Reading a nanobody interface, round by round

The starting design is a 119-residue nanobody set against a mostly helical surface of a Complex 1 LYR protein domain-containing protein from Percomorphaceae. The target sequence may be one domain of that protein.

Target: MAAAARSQVMSLYRTMLRESAKFPSYNYRNYALRRVRDAFKANRNVEDPKAVERLMEEGRQTLALIQRQLKMKLSQQWKSL

Starting nanobody: QVQLQESGGGLVQPGGSLRLSCAASGFTISNYDMYWVRQAPEKGLEWVSTIFSGGGFAYYKDSVKGRFTVSRDNAKNTLYLQMNSLKPEDAAQYYCARNYSRTSNKAYRGQGTQVTVSS

Co-folded model of the target and the binder:
């Protein structure tokens, strides 16, 4: 149970990294990647089922935010051309 | 040298469909994020869609999602935009573009192809 739940959290962080790598701006891309990596490192050993559940909820909300920002940044890069 | 050539534009009625093509030379399209952008008269460039390198995953501007589909044929080195349920608001010059390097402020794009939607 704990190993499977932790695996789900790690998979969610990997998804966040994959989406963050798509940001078109170098500075924003590296900022987003750093934030996700720091969260991954801070939480890699969390095993308490209640804490894991909260990480999954927070992670899903963060992924949705990343995807919304990605779409916004893709749209914005063409304004100055 | 990098070149992009758009084609397939034309005049359609509202609700109609068009398929745009973008023939690429000088680079392999599957190695790059590819973009469709458009420009209506007296307006700036507007992002329409991105298809990312390495796969077929794509993002769309909200107003075209569900109506437009970006794809590529790697064997032909060609990018496509299938446009269904066209609206007058979609009328524009359509360009395909390759994302440029982080160290360049230029994008590669073709001359575009005109899409006109009228009754």
């Amino acid at each position: 149970m704990a190993a499977a739940a932790r695996s789900q959290v790690m998979s969610l962080y990997r998804t966040m990294l994959r989406e963050s790598a798509k940001f078109p701006s170098y500075n924003y891309r590296n900022y987003a990647l750093r934030r996700v990596r720091d969260a991954f490192k801070a939480n890699r050993n969390v095993e308490d089922p209640k804490a894991v559940e909260r990480l999954m909820e927070e992670g899903r909300q963060t992924l949705a935010l990343i995807q919304r920002q990605l779409k916004m940044k893709l749209s914005q890069q063409w304004k100055s051309l | 040298q990098v070149q992009l050539q758009e084609s397939g534009g034309g005049l359609v009625q509202p609700g109609g469909s068009l398929r745009l093509s973008c023939a690429a030379s000088g680079f392999t399209i599957s190695n790059y994020d590819m973009y469709w952008v458009r420009q209506a008269p007296e307006k700036g460039l507007e992002w329409v869609s991105t298809i990312f390198s390495g796969g077929g995953f794509a993002y769309y501007k909200d107003s075209v999602k569900g109506r437009f589909t970006v794809s590529r044929d790697n064997a032909k080195n060609t990018l496509y935009l299938q446009m269904n349920s066209l609206k007058p608001e979609d009328a524009a010059q359509y360009y395909c573009a390759r994302n440029y390097s982080r160290t360049s402020n230029k994008a590669y794009r073709g001359q575009g192809t005109q899409v006109t939607v009228s009754s």

Every structure and binding outcome here is a computer prediction, with nothing measured. Numbering runs sequentially along each chain, not by an antibody scheme, and residues are the nanobody's unless marked as the target's.

Y35, V37, W47, A97 and A107 gather around target W78, while F52 and Y59 of CDR2 rest against target L74. Y59 also hydrogen-bonds to target E19, and framework D62 forms a salt bridge with target K71. In CDR3, R102 lies near another positive charge, target R29.

Round 1. F57 in CDR2 only grazes target E19 and K22. Can F57M be regarded as beneficial for predicted binding?

Result: No, it is inconsequential. Methionine grazes the same residues, suggesting that neither side chain contributes much. Y35 and Y59 lose some packing without evident cost. The starting design remains the current lead.

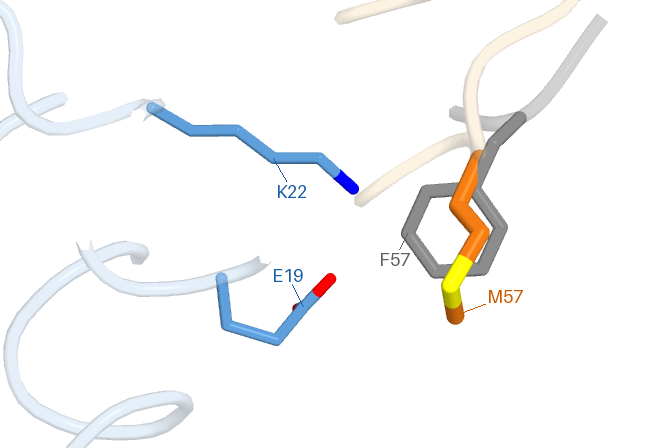
F57M beside target E19 and K22, with the old side chain gray, the new one orange and target residues blue. Here and below, any dashes link polar atoms that lie close in one sampled model; a bond that most other predictions lack is treated as absent in the text.

Round 2. Y35 in CDR1 lies against target L74, Q77 and W78. True or false: Y35R would favor binding in the model.

Result: False; it is predicted to disfavor binding greatly. No reliable bound arrangement emerges. A flexible, charged side chain probably makes a poor replacement for a ring on this largely hydrophobic patch.

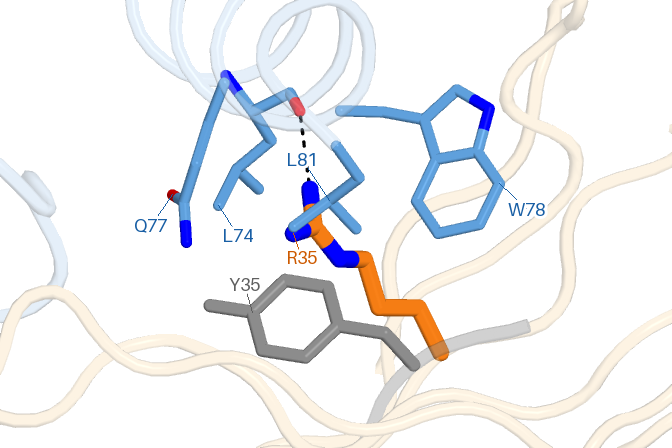
Y35R with target L74, Q77, W78 and L81.

Round 3. G55 in CDR2 has no stable contact with the target. What consequence does G55D have for binding?

Result: Predicted binding becomes stronger, and this variant is now the current lead. D55 rests against target R18 and forms a salt bridge with target K22, which probably outweighs having the negative target E19 nearby. Elsewhere, R102 and T103 settle against target R29 and Y26 respectively, while Y35 loses contact with target L74 and Q77.

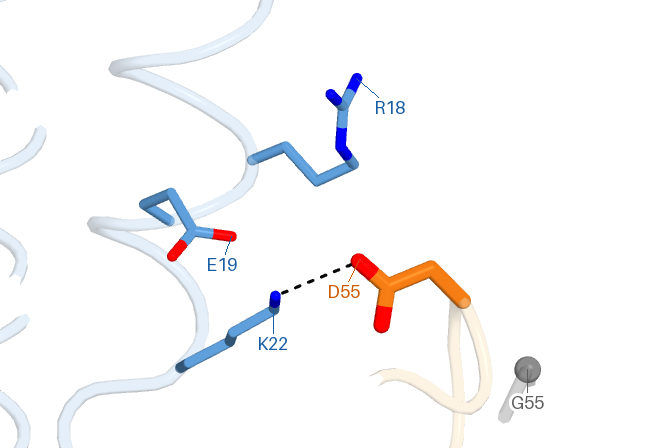
G55D near target R18, E19 and K22, with the old binder laid onto the new pose.

Round 4. Y59 hydrogen-bonds to target E19 and now contacts target Q67, L70 and K71. What is the expected affinity change for Y59W?

Result: A large predicted decrease. The nanobody can no longer be placed with confidence. Tryptophan is bulkier and lacks tyrosine's hydroxyl, so being aromatic is apparently not enough here.

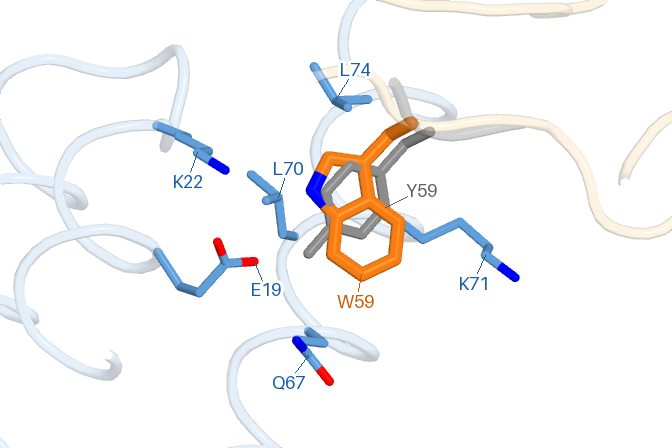
Y59W among target E19, Q67, L70 and K71.

Round 5. D33 in CDR1 makes no lasting target contact. Is the D33N variant likely to gain or lose affinity?

Result: Likely neither; predicted affinity holds, and the substitution is not kept. N33 does not engage the target either, which may be why removing the charge matters little. Hydrogen bonds from N99 to target Q77 and from R102 to target A21 disappear without apparent penalty.

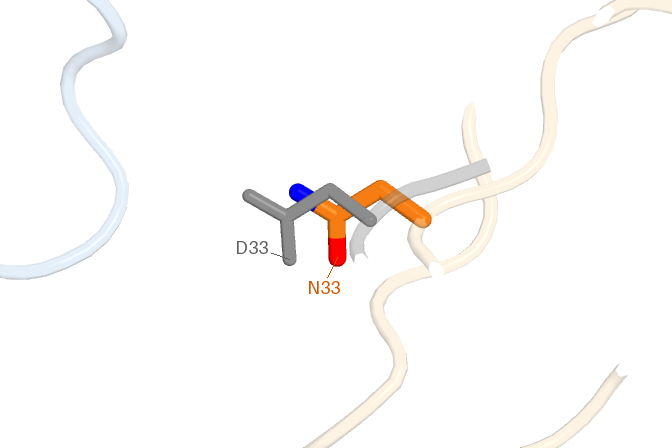
D33N, with no target residue close enough to be drawn.

Round 6. Y59 hydrogen-bonds to target E19, and N99 in CDR3 to target Q77. Can Y59D together with N99Y be regarded as beneficial?

Result: No, the pair is detrimental to predicted binding. The nanobody sits differently, with D59 touching target Y28 and forming a salt bridge with target K73, and Y99 against target R68 and W78. These contacts apparently cannot replace the original fit, though neither substitution can be blamed alone.

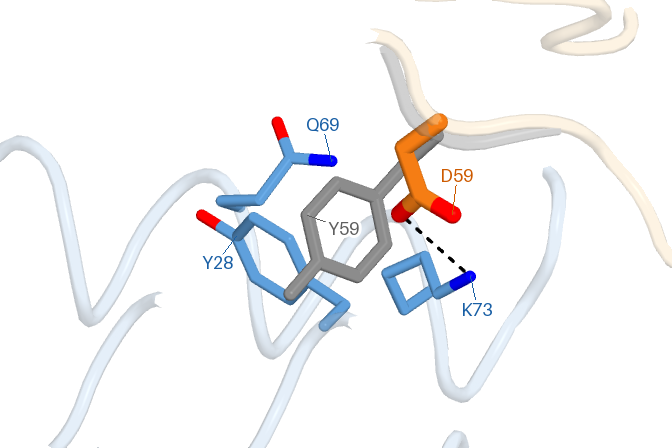
Y59D with target Y28, Q69 and K73, the old binder laid onto the new pose.

Round 7. F52 presses against target K22 and L74. True or false: relative to the current lead, F52L would favor binding.

Result: False; modelled binding is far weaker, with no dependable placement on the target. Leucine is still hydrophobic, so the reach and flat face of the phenyl ring probably matter.

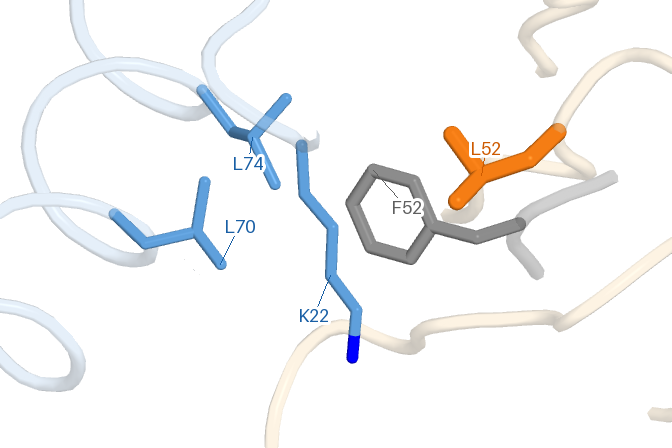
F52L beside target K22, L70 and L74.

Round 8. F57 brushes target K22, and T103 in CDR3 leans on target Y26. What consequence do F57R and T103D together have for binding?

Result: Computed binding becomes stronger, and both join the current lead. D103 keeps the contact with target Y26 and adds a salt bridge to target R29, while R57 sits near the like-charged target K22. The salt bridge is a plausible source of the gain, but neither substitution is tested alone.

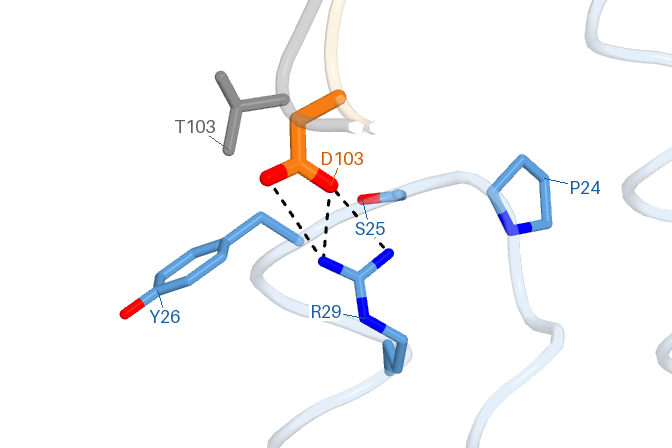
T103D with target P24, S25, Y26 and R29.

Round 9. R102 hydrogen-bonds to the backbone of target A21 and lies near target R29. What is the expected affinity change for R102K?

Result: None to speak of is predicted, so R102 stays. Lysine loses the hydrogen bond and keeps a positive charge near target R29, suggesting again that this bond adds little.

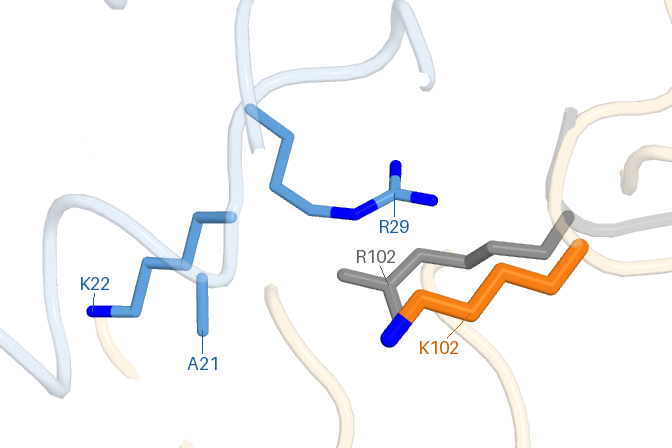
R102K near target A21, K22 and R29.

Round 10. Y59 engages target E19, Q67 and L70, and D103 engages target Y26 and R29. Is a variant with Y59R and D103Y likely to gain or lose affinity?

Result: It is predicted to lose a great deal, and no convincing complex forms. Removing both the ring at 59 and the charge that pairs with target R29 could explain this, although their shares cannot be separated.

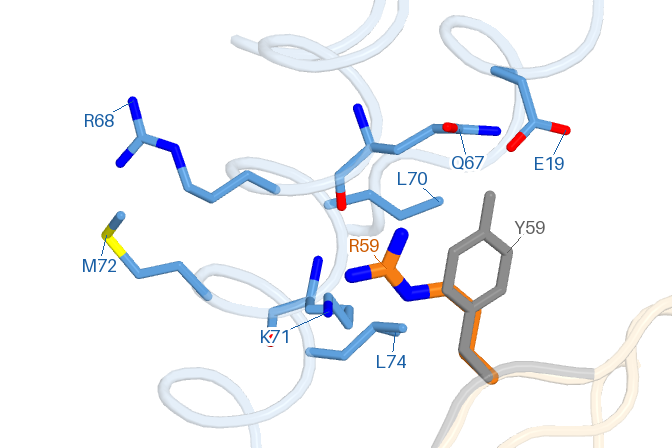
Y59R among target E19, Q67, L70 and K71, with the variant laid onto the earlier design's pose.

Round 11. K106 in CDR3 only just reaches target L81. Can K106M be regarded as beneficial for engaging the target?

Result: No, it is inconsequential in the prediction, and K106 stays. Methionine makes no consistent contact, as might be expected at the edge of an interface.

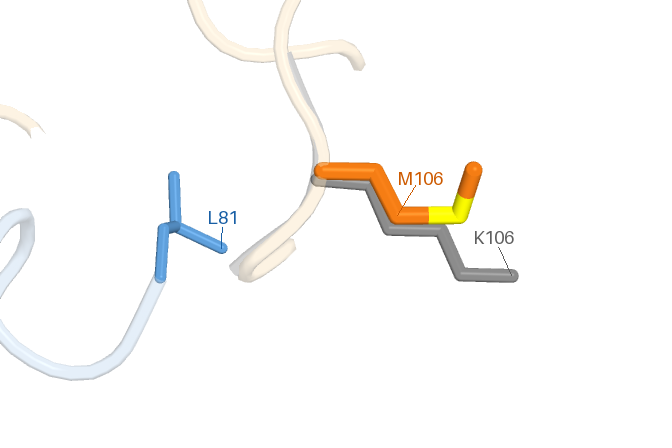
K106M beside target L81.

Round 12. In the current lead, D55 forms salt bridges with both target R18 and K22. True or false: D55F would favor binding.

Result: False; it is expected to disfavor binding severely. F55 finds no stable contact, and both salt bridges vanish. Their loss is the likely cause, and since glycine also lacked them, the ring's bulk may add to the damage.

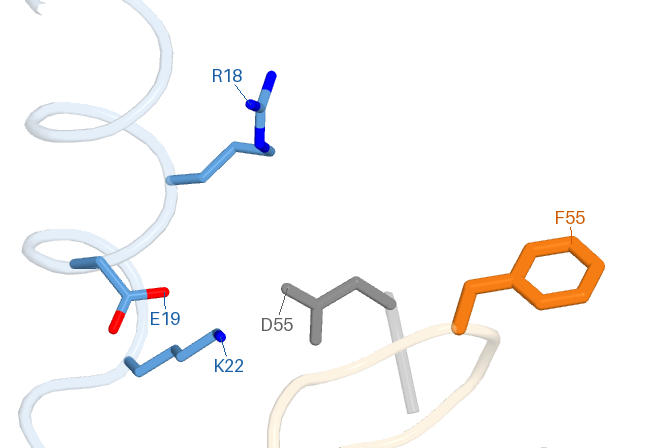
D55F with target R18, E19 and K22.

Round 13. N99 now only skims target Q77 and W78. What consequence does N99L have for binding?

Result: Predicted binding becomes stronger, and N99L enters the current lead. L99 packs against target W78, and Y59 gains a hydrogen bond to target Q67. Nonpolar leucine probably suits the tryptophan's broad ring better than a polar amide does.

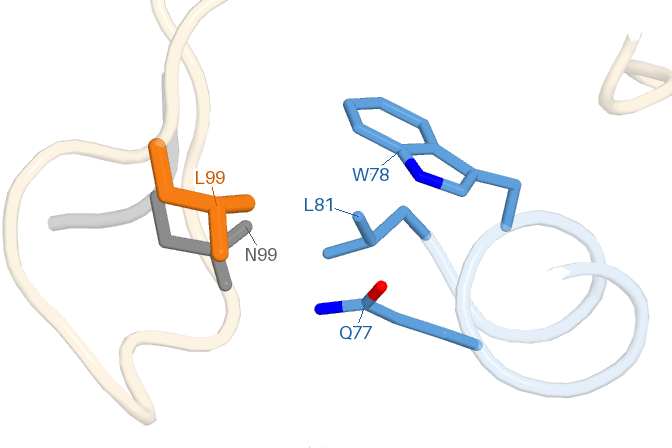
N99L near target Q77, W78 and L81.

Round 14. Y35 and L99 both lie against target W78. What is the expected affinity change for Y35R combined with L99G?

Result: A large predicted decrease. R35 still touches target W78 and hydrogen-bonds to target Q77, but G99 and A107 no longer contact the tryptophan, and D103 loses its salt bridge. Thinner packing around target W78 may contribute, though Y35R was already very damaging alone in round 2.

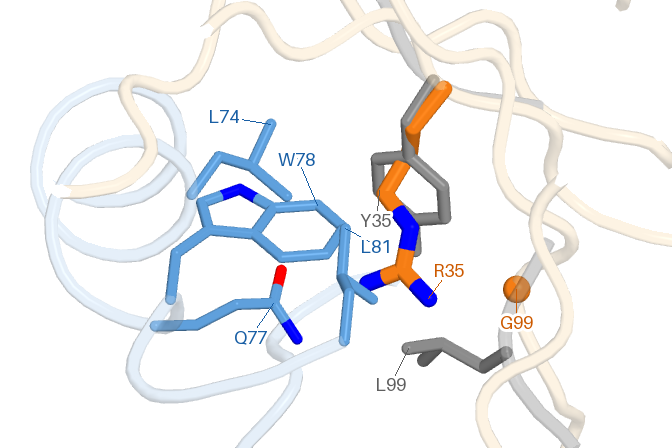
Y35R and L99G with target L74, Q77, W78 and L81.

Round 15. Y35 contacts target W78, while D55 pairs with target R18 and K22. Is a variant with Y35V and D55Y likely to gain or lose affinity?

Result: A heavy loss is predicted, and the bound arrangement becomes uncertain. Valine may be too short to replace tyrosine, and a ring at 55 recalls round 12, but either or both could be responsible.

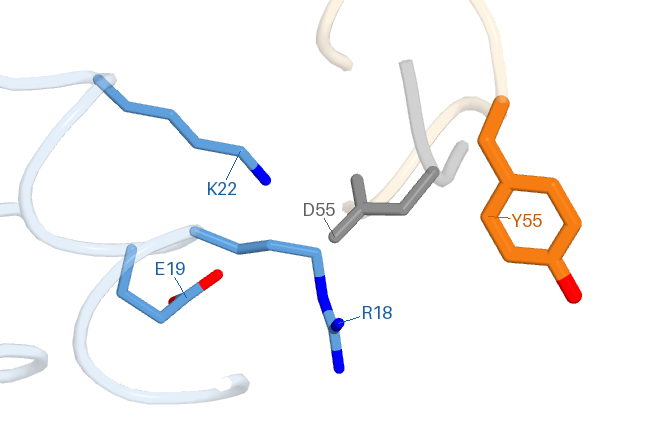
D55Y beside target R18, E19 and K22.

Round 16. Y35 again starts against target W78, and D55 against target R18 and K22. Can Y35K with D55Y be regarded as beneficial?

Result: No, the pair is highly detrimental to modelled binding. K35 touches target W78 and hydrogen-bonds to target Q77, but Y55 makes no lasting contact and Y59 loses its hydrogen bond to target Q67. The new bond apparently cannot offset losing both the ring at 35 and the salt bridges at 55.

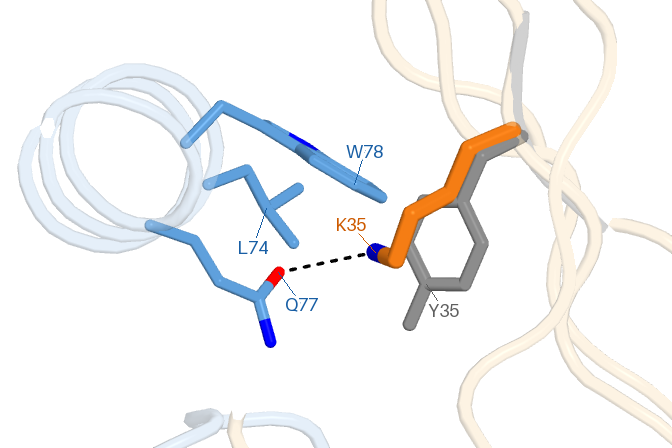
Y35K with target L74, Q77 and W78.

The best design in the series carries G55D, F57R, N99L and T103D. It is predicted to bind far better than the start, with a confidently modelled interface.

Final nanobody: QVQLQESGGGLVQPGGSLRLSCAASGFTISNYDMYWVRQAPEKGLEWVSTIFSGDGRAYYKDSVKGRFTVSRDNAKNTLYLQMNSLKPEDAAQYYCARLYSRDSNKAYRGQGTQVTVSS

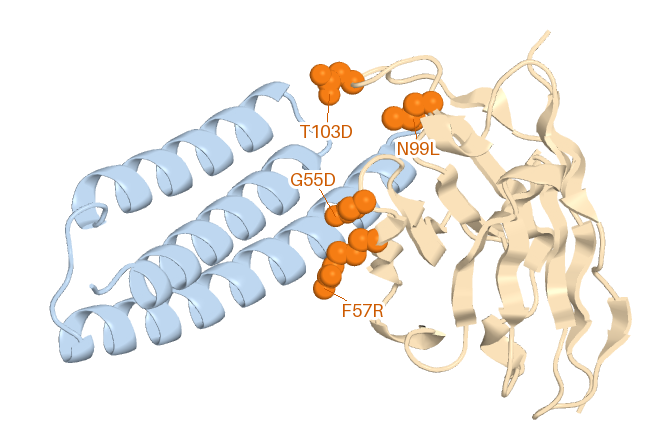
The whole final complex, with the target pale blue, the binder pale orange and side chains that differ from the start as orange spheres.

The predictions favor a binder that surrounds target W78 with aromatic and nonpolar side chains: Y35, V37, W47, A97, L99 and A107, of which only positions 35 and 99 are varied here. Along the same stretch of helix, they favor phenylalanine at 52 against target L70 and L74, and tyrosine at 59, which combines packing with hydrogen bonds to target E19 and Q67.

Around this core, they favor acidic side chains facing basic ones: D55 by target R18 and K22, the unchanged D62 by target K71, and D103 by target R29. D103 is supported only together with R57, which forms a salt bridge with target E19 in the final complex.

The substitutions tried at 33, 102 and 106 make little predicted difference. The changes to avoid are a positive charge at 35, a smaller aliphatic side chain at 52, an aromatic ring in place of the acid at 55, and replacement of Y59, even by tryptophan.